A tryptophan on a loop is the most distinctive residue of this site on the target, an MmcQ/YjbR family DNA-binding protein. Around it lie strands and loops bearing lysines, arginines and further aromatic side chains. The binder is a nanobody, numbered sequentially along its chain rather than by an antibody scheme. All structures and outcomes here come from computation, and no affinity has been measured.

Target: MPLNSDDARRIALALPGAFEKLAWGLPTFRVEGGKVFASLDDSDTVLGVKCPQEDRAELIAAEPEKFFLREGHDDRYPWLRVRLGALDDEQELAAILADSWRQAAPKRLVAEHPETGSM

Starting nanobody: QVQLQESGGGLVQAGGSLRLSCAASGSTFNIDDMGWYRQAPGKEREFVAGIIDDELTNYADSVKGRFTISRDNDTVYLQMNSLKPEDTAVYYCAARQINLVDLGKSTTYWGQGTQVTVSS

In silico complex, binder last:
């Protein structure tokens, strides 16, 4: 079954210290004491997550049906766009969100949860 | 108490460029979101561009590819290229400060606005 924004929200909010805050009327997911780690777009079908630029290029090249960047907007920032409807594995989505969370969370919180985002 | 000071507005011919700046001052601790809105005569204030922290950006469809938002600490910028007469509006800077009691809420601060006029 294709995944959707309800799946993304549920998984994101289960991460340590995670909370939702609307920006421009759209969902963003942030870590207490940390930074934003995920967002949903205005179509409610595209998830944004942190992803180092070199890893991003490899992911997009390998699976362009799942992953893309918004040229002209994301070029300078380490963000990846994920088409939720192209995902059908909750464990894959959870890994994507947890990896982003690890990049956004305060170091002591990451240390308290060493298996979150380690895959 | 956050004060926002906008600059860079003015009159420009269609196809031209302007760069808006907005500096936040005062108690700027925990400002996580900054952005730009605009209001044309007879219309409601509308979102133009926003940036969270210093890297997550979003744009209104009407400005995608032409406008670029950026942030350096408590100063936000809007580079406006390929301006059109329909971009004529008062542009407002906005900043949101995290509510330490309720993290899902924030106080929004607004600048006084800067006029952008694009002549044909």

That tryptophan, the target's Trp24, initially touches the binder's Phe47, Ile52 and Asn58. CDR2 supplies much of the interface, while Asp32 and Asp33 of CDR1 pair with positive target residues. Each mutant is built on and compared with the baseline, the best design so far, beginning with this one.

D53G is predicted to be very harmful. The binder's Asp53, in CDR2, lies against the target's Lys35 and hydrogen-bonds to the backbone of Val36. With glycine, no reliable complex emerges. Losing the side chain probably removes an anchor and loosens the loop.

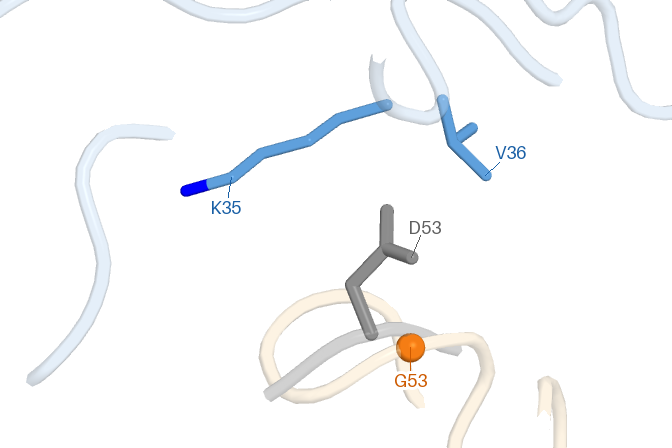
D53G beside the target's Lys35 and Val36, with the old side chain in gray, the new in orange and target residues in blue. Throughout, dashed lines are the polar contacts of just the one model drawn; the text follows the consensus of the predictions, so the two can differ.

The D32N mutant is predicted to bind worse. The binder's Asp32 forms salt bridges with the target's Lys21 and Arg30, whereas Asn32 only grazes Arg30. The two side chains are nearly the same shape, so the missing charge is the likely cause.

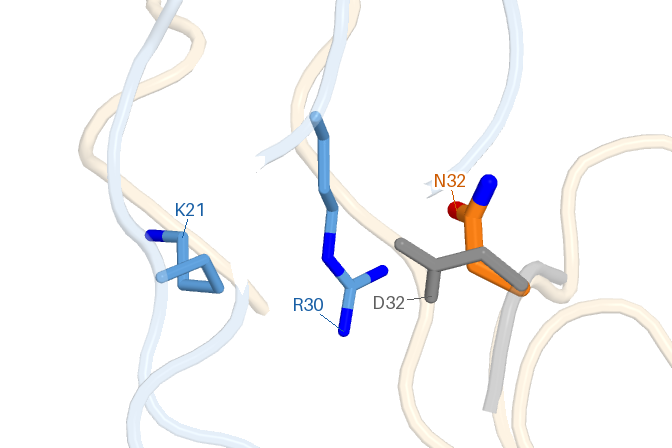
D32N with the target's Lys21 and Arg30.

Together, L56Y and Y59Q are far inferior by the score. In the baseline's CDR2, Leu56 rests on the target's Val36 and Trp79, and Tyr59 on its His73. The mutant has no trustworthy placement. Tyrosine may crowd the leucine's space, or glutamine may poorly replace a ring, but the two effects cannot be separated.

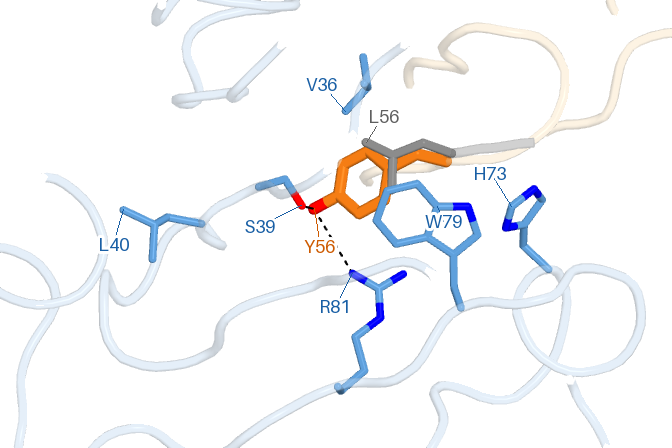
L56Y among the target's Val36, Ser39, His73, Trp79 and Arg81.

L103F, in CDR3, is predicted to bind much worse. The binder's Leu103 sits against the target's Phe19 and Glu32, and the prediction becomes uncertain once it is replaced. Both residues are hydrophobic, which suggests that a larger, rigid ring is the wrong shape for this spot.

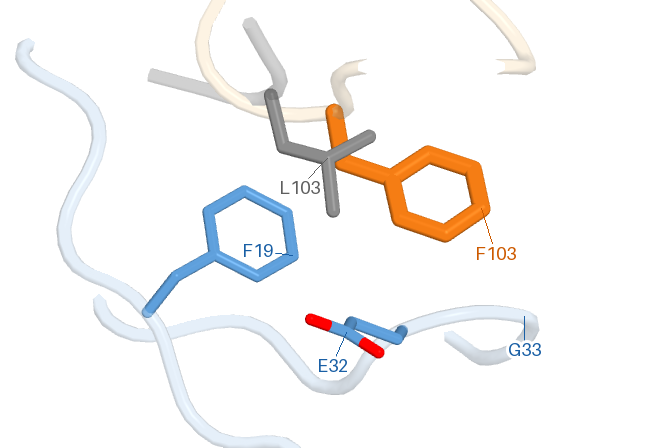
L103F near the target's Phe19, Glu32 and Gly33.

I51Y is predicted to be harmless, though it brings no gain. Isoleucine and tyrosine at this CDR2 position both just brush the target's Trp24 and Tyr77. Nearby contacts shuffle without net effect, and the baseline stays unchanged.

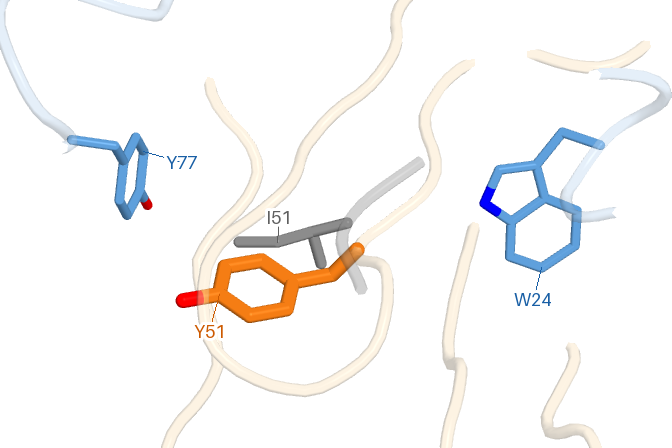
I51Y with the target's Trp24 and Tyr77.

N58Q is predicted to be helpful and enters the baseline. Like asparagine, glutamine at this CDR2 position leans on the target's Trp24, so the differences lie elsewhere. The binder's Asp54 gains a salt bridge with the target's Lys35, and its Glu55 and Thr57 gain backbone hydrogen bonds with His73. Packing of Glu55 on the target's Trp79, and of Tyr59 on His73, is lost. The longer side chain may let the loop settle differently.

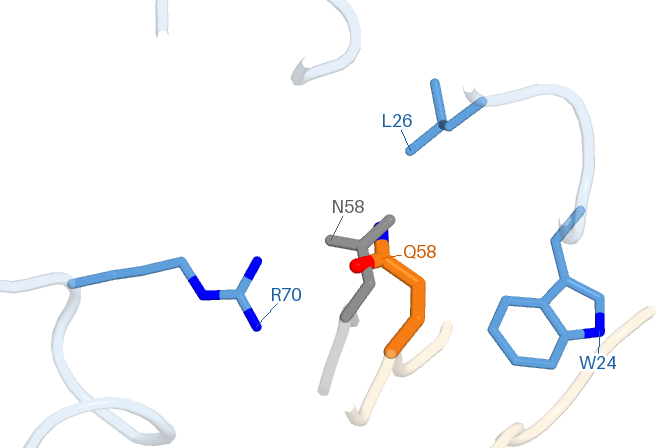
N58Q near the target's Trp24, Leu26 and Arg70.

Combining D32I with Q58N is predicted to be very harmful. The binder gives up Asp32, the partner of the target's Lys21 and Arg30, and shortens its side chain on Trp24, leaving no dependable model of the complex. Since Q58N merely restores the original residue, this mutant is the starting design plus D32I. That points to the isoleucine, which cannot pair with positive charges.

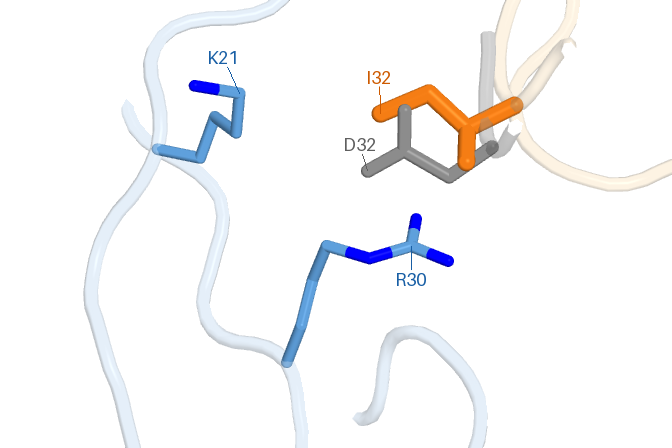
D32I beside the target's Lys21 and Arg30.

With E55D the binder is predicted to bind better, and this mutant becomes the baseline. Asp55, in CDR2, keeps the glutamate's salt bridge with the target's Lys50, its backbone hydrogen bond with His73 and its packing on Tyr77. Hydrogen bonding to the target's Trp79 now involves backbone, and the binder's Asp54 loses its salt bridge with Lys35. These changes do not clearly explain the gain, although a shorter acid may hold the same charge in place with less flexibility.

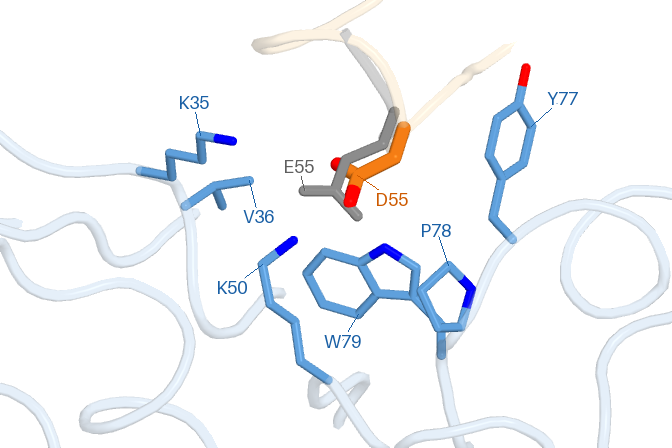
E55D among the target's Lys35, Val36, Lys50, Tyr77 and Trp79.

D55F is inferior by the score. The new ring spreads across the target's Val36, Lys50, Tyr77 and Trp79, but the aspartate's salt bridge and hydrogen bonds disappear. The binder's Thr57 also loses its backbone hydrogen bond with the target's His73. Broader packing apparently cannot repay the loss of this polar network.

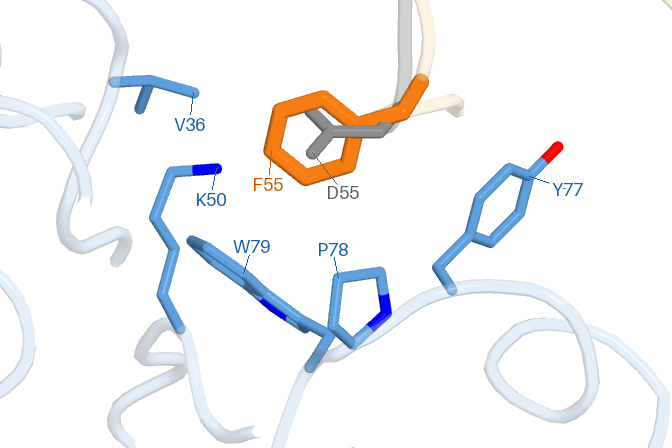
D55F with the target's Val36, Lys50, Tyr77 and Trp79.

The mutant carrying D55I and R96A is predicted to bind worse. Ile55 retains only the packing on the target's Tyr77. In CDR3, Arg96 sits near the like charges of the target's Lys21 and Arg30, yet hydrogen-bonds to the backbone of Leu22. Alanine removes both the repulsion and the bond, and the binder's Ser106 loses a hydrogen bond to the target's Lys21. The result fits a preference for an acid at position 55, but leaves the effect of R96A alone unknown.

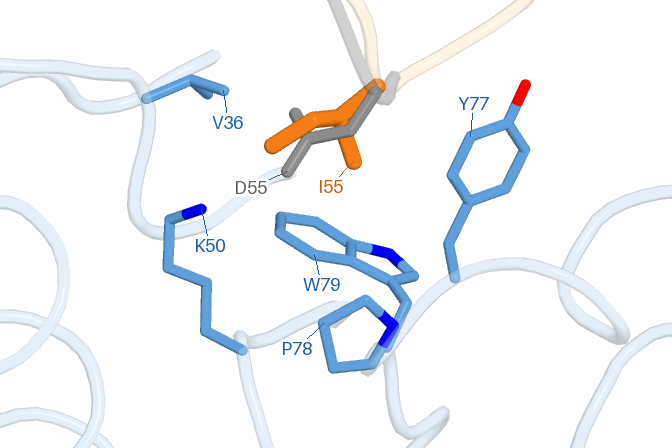
D55I beside the target's Val36, Lys50, Tyr77 and Trp79.

D53N paired with I98V is predicted to bind far worse. Asn53 preserves the aspartate's contacts with the target's Lys35 and Val36, while Val98, in CDR3, loses only a faint touch on Phe19 and Lys21. Elsewhere, the binder's Asp32 loses its salt bridge with the target's Lys21, and Asp55 and Thr57 lose their backbone hydrogen bonds with His73. Removing a negative charge near lysines may matter, but the local contacts hardly explain so large a drop, and neither mutation is isolated.

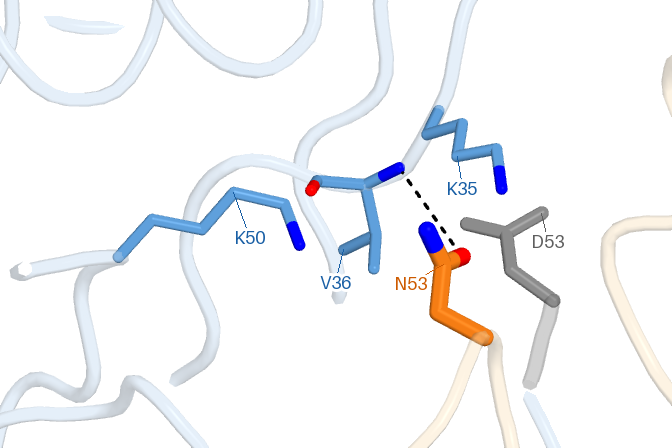
D53N near the target's Lys35, Val36 and Lys50.

Q58Y with K105T is superior by the score, and both are carried forward. Tyr58 keeps the contact with the target's Trp24 and extends to Leu26, plausibly because a broad ring covers this hydrophobic surface well. Neither lysine nor threonine at CDR3 position 105 touches the target consistently. The visible gain is at position 58, but K105T removes a positive charge from a binder facing a basic site and could also contribute.

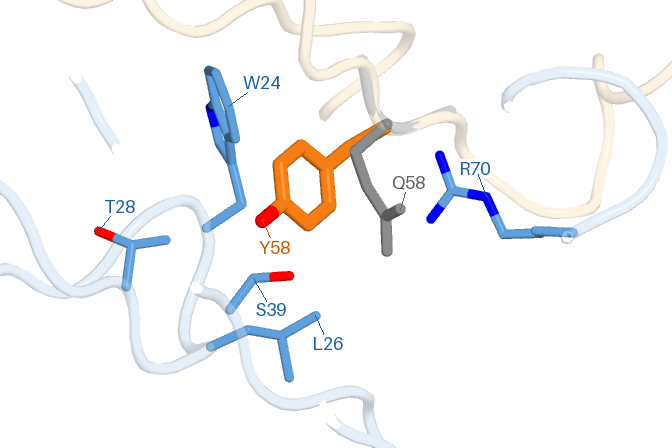
Q58Y among the target's Trp24, Leu26, Thr28, Ser39 and Arg70.

G50R is predicted to be severely harmful. The binder's Gly50, in CDR2, makes only glancing contact with the target's Trp24, and the arginine mutant cannot be placed with confidence. Glycine probably leaves room for the tryptophan that a long, charged side chain would occupy.

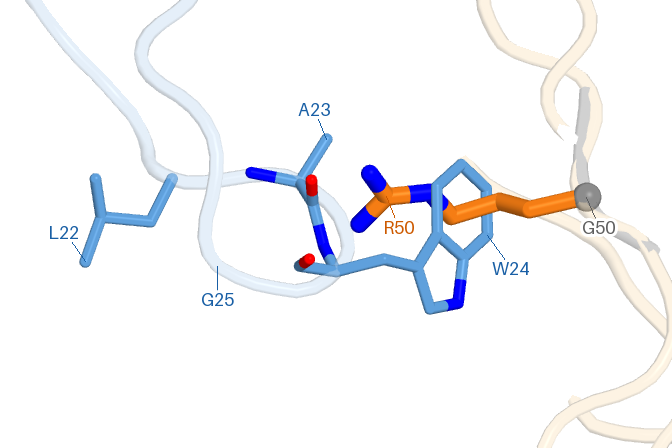
G50R laid onto the baseline's pose, with the target's Leu22, Ala23, Trp24 and Gly25.

The L56T mutant is predicted to bind much worse. The binder loses the leucine that lies on the target's Val36 and Trp79, and no convincing binding arrangement remains. Threonine is shorter and more polar, so it likely covers these hydrophobic partners poorly.

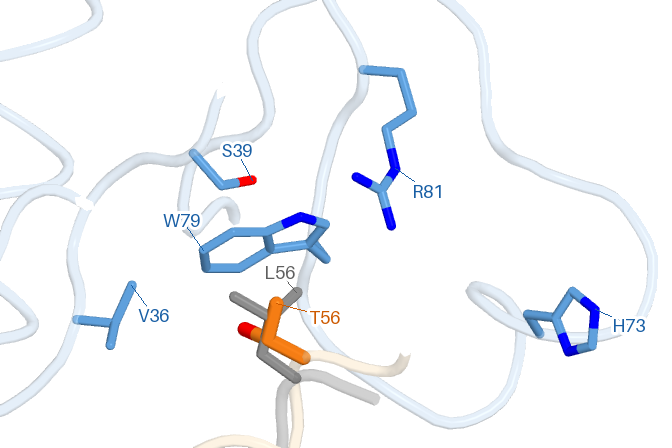
L56T with the target's Val36, Ser39, His73, Trp79 and Arg81.

L56F is inferior by the score. Phe56 keeps the leucine's contacts with the target's Val36 and Trp79 and also reaches Trp24, Thr28 and Ser39. However, the binder's Tyr37 loses a hydrogen bond to the target's Trp24, and its Ile52 loses contact with Ala23. The ring seems to fit only by disturbing its neighbors, so touching more of the target need not improve a design.

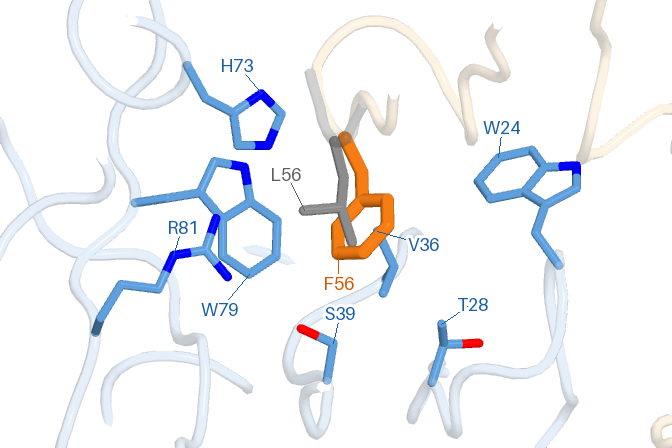
L56F among the target's Trp24, Thr28, Val36, Ser39 and Trp79.

I52F is predicted to be highly harmful. The binder's Ile52, in CDR2, nestles among the target's Ala23, Trp24, Thr28, Arg30 and Val36, and with phenylalanine the complex is no longer well defined. Such an enclosed position probably has no space for a ring.

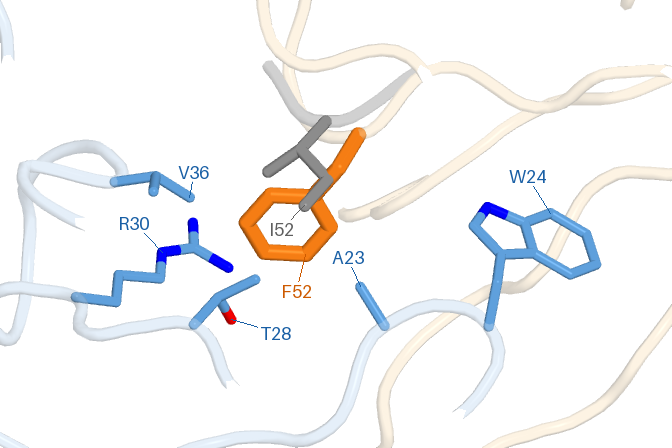
I52F surrounded by the target's Ala23, Trp24, Thr28, Arg30 and Val36.

The best design overall carries E55D, N58Y and K105T relative to the start. It is predicted to bind far better than the starting nanobody, and its interface is modelled with confidence.

Final nanobody: QVQLQESGGGLVQAGGSLRLSCAASGSTFNIDDMGWYRQAPGKEREFVAGIIDDDLTYYADSVKGRFTISRDNDTVYLQMNSLKPEDTAVYYCAARQINLVDLGTSTTYWGQGTQVTVSS

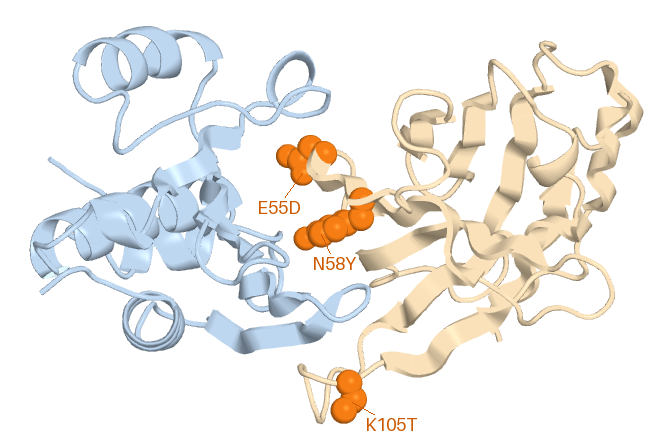
The final complex, with the target in pale blue, the binder in pale orange and side chains that differ from the start as orange spheres.

For this target, the predictions favor a closely fitted hydrophobic center flanked by acids. On the binder, that means Ile52 and Leu56 against the target's Val36 and its neighbors, Gly50 leaving room for Trp24, and Leu103 against Phe19. Position 58 accepts more bulk, with tyrosine spanning the target's Trp24 and Leu26 in the best design, while position 51 tolerates a ring without benefit.

The favored acids are the binder's Asp32 facing the target's Lys21 and Arg30, Asp53 beside Lys35, and Asp55, in preference to glutamate, facing Lys50. The predictions argue against neutralizing these acids, putting arginine at position 50, swapping Leu56 for a small polar residue, or placing aromatic rings at positions 52, 56 and 103, where the aliphatic side chains already appear to fit.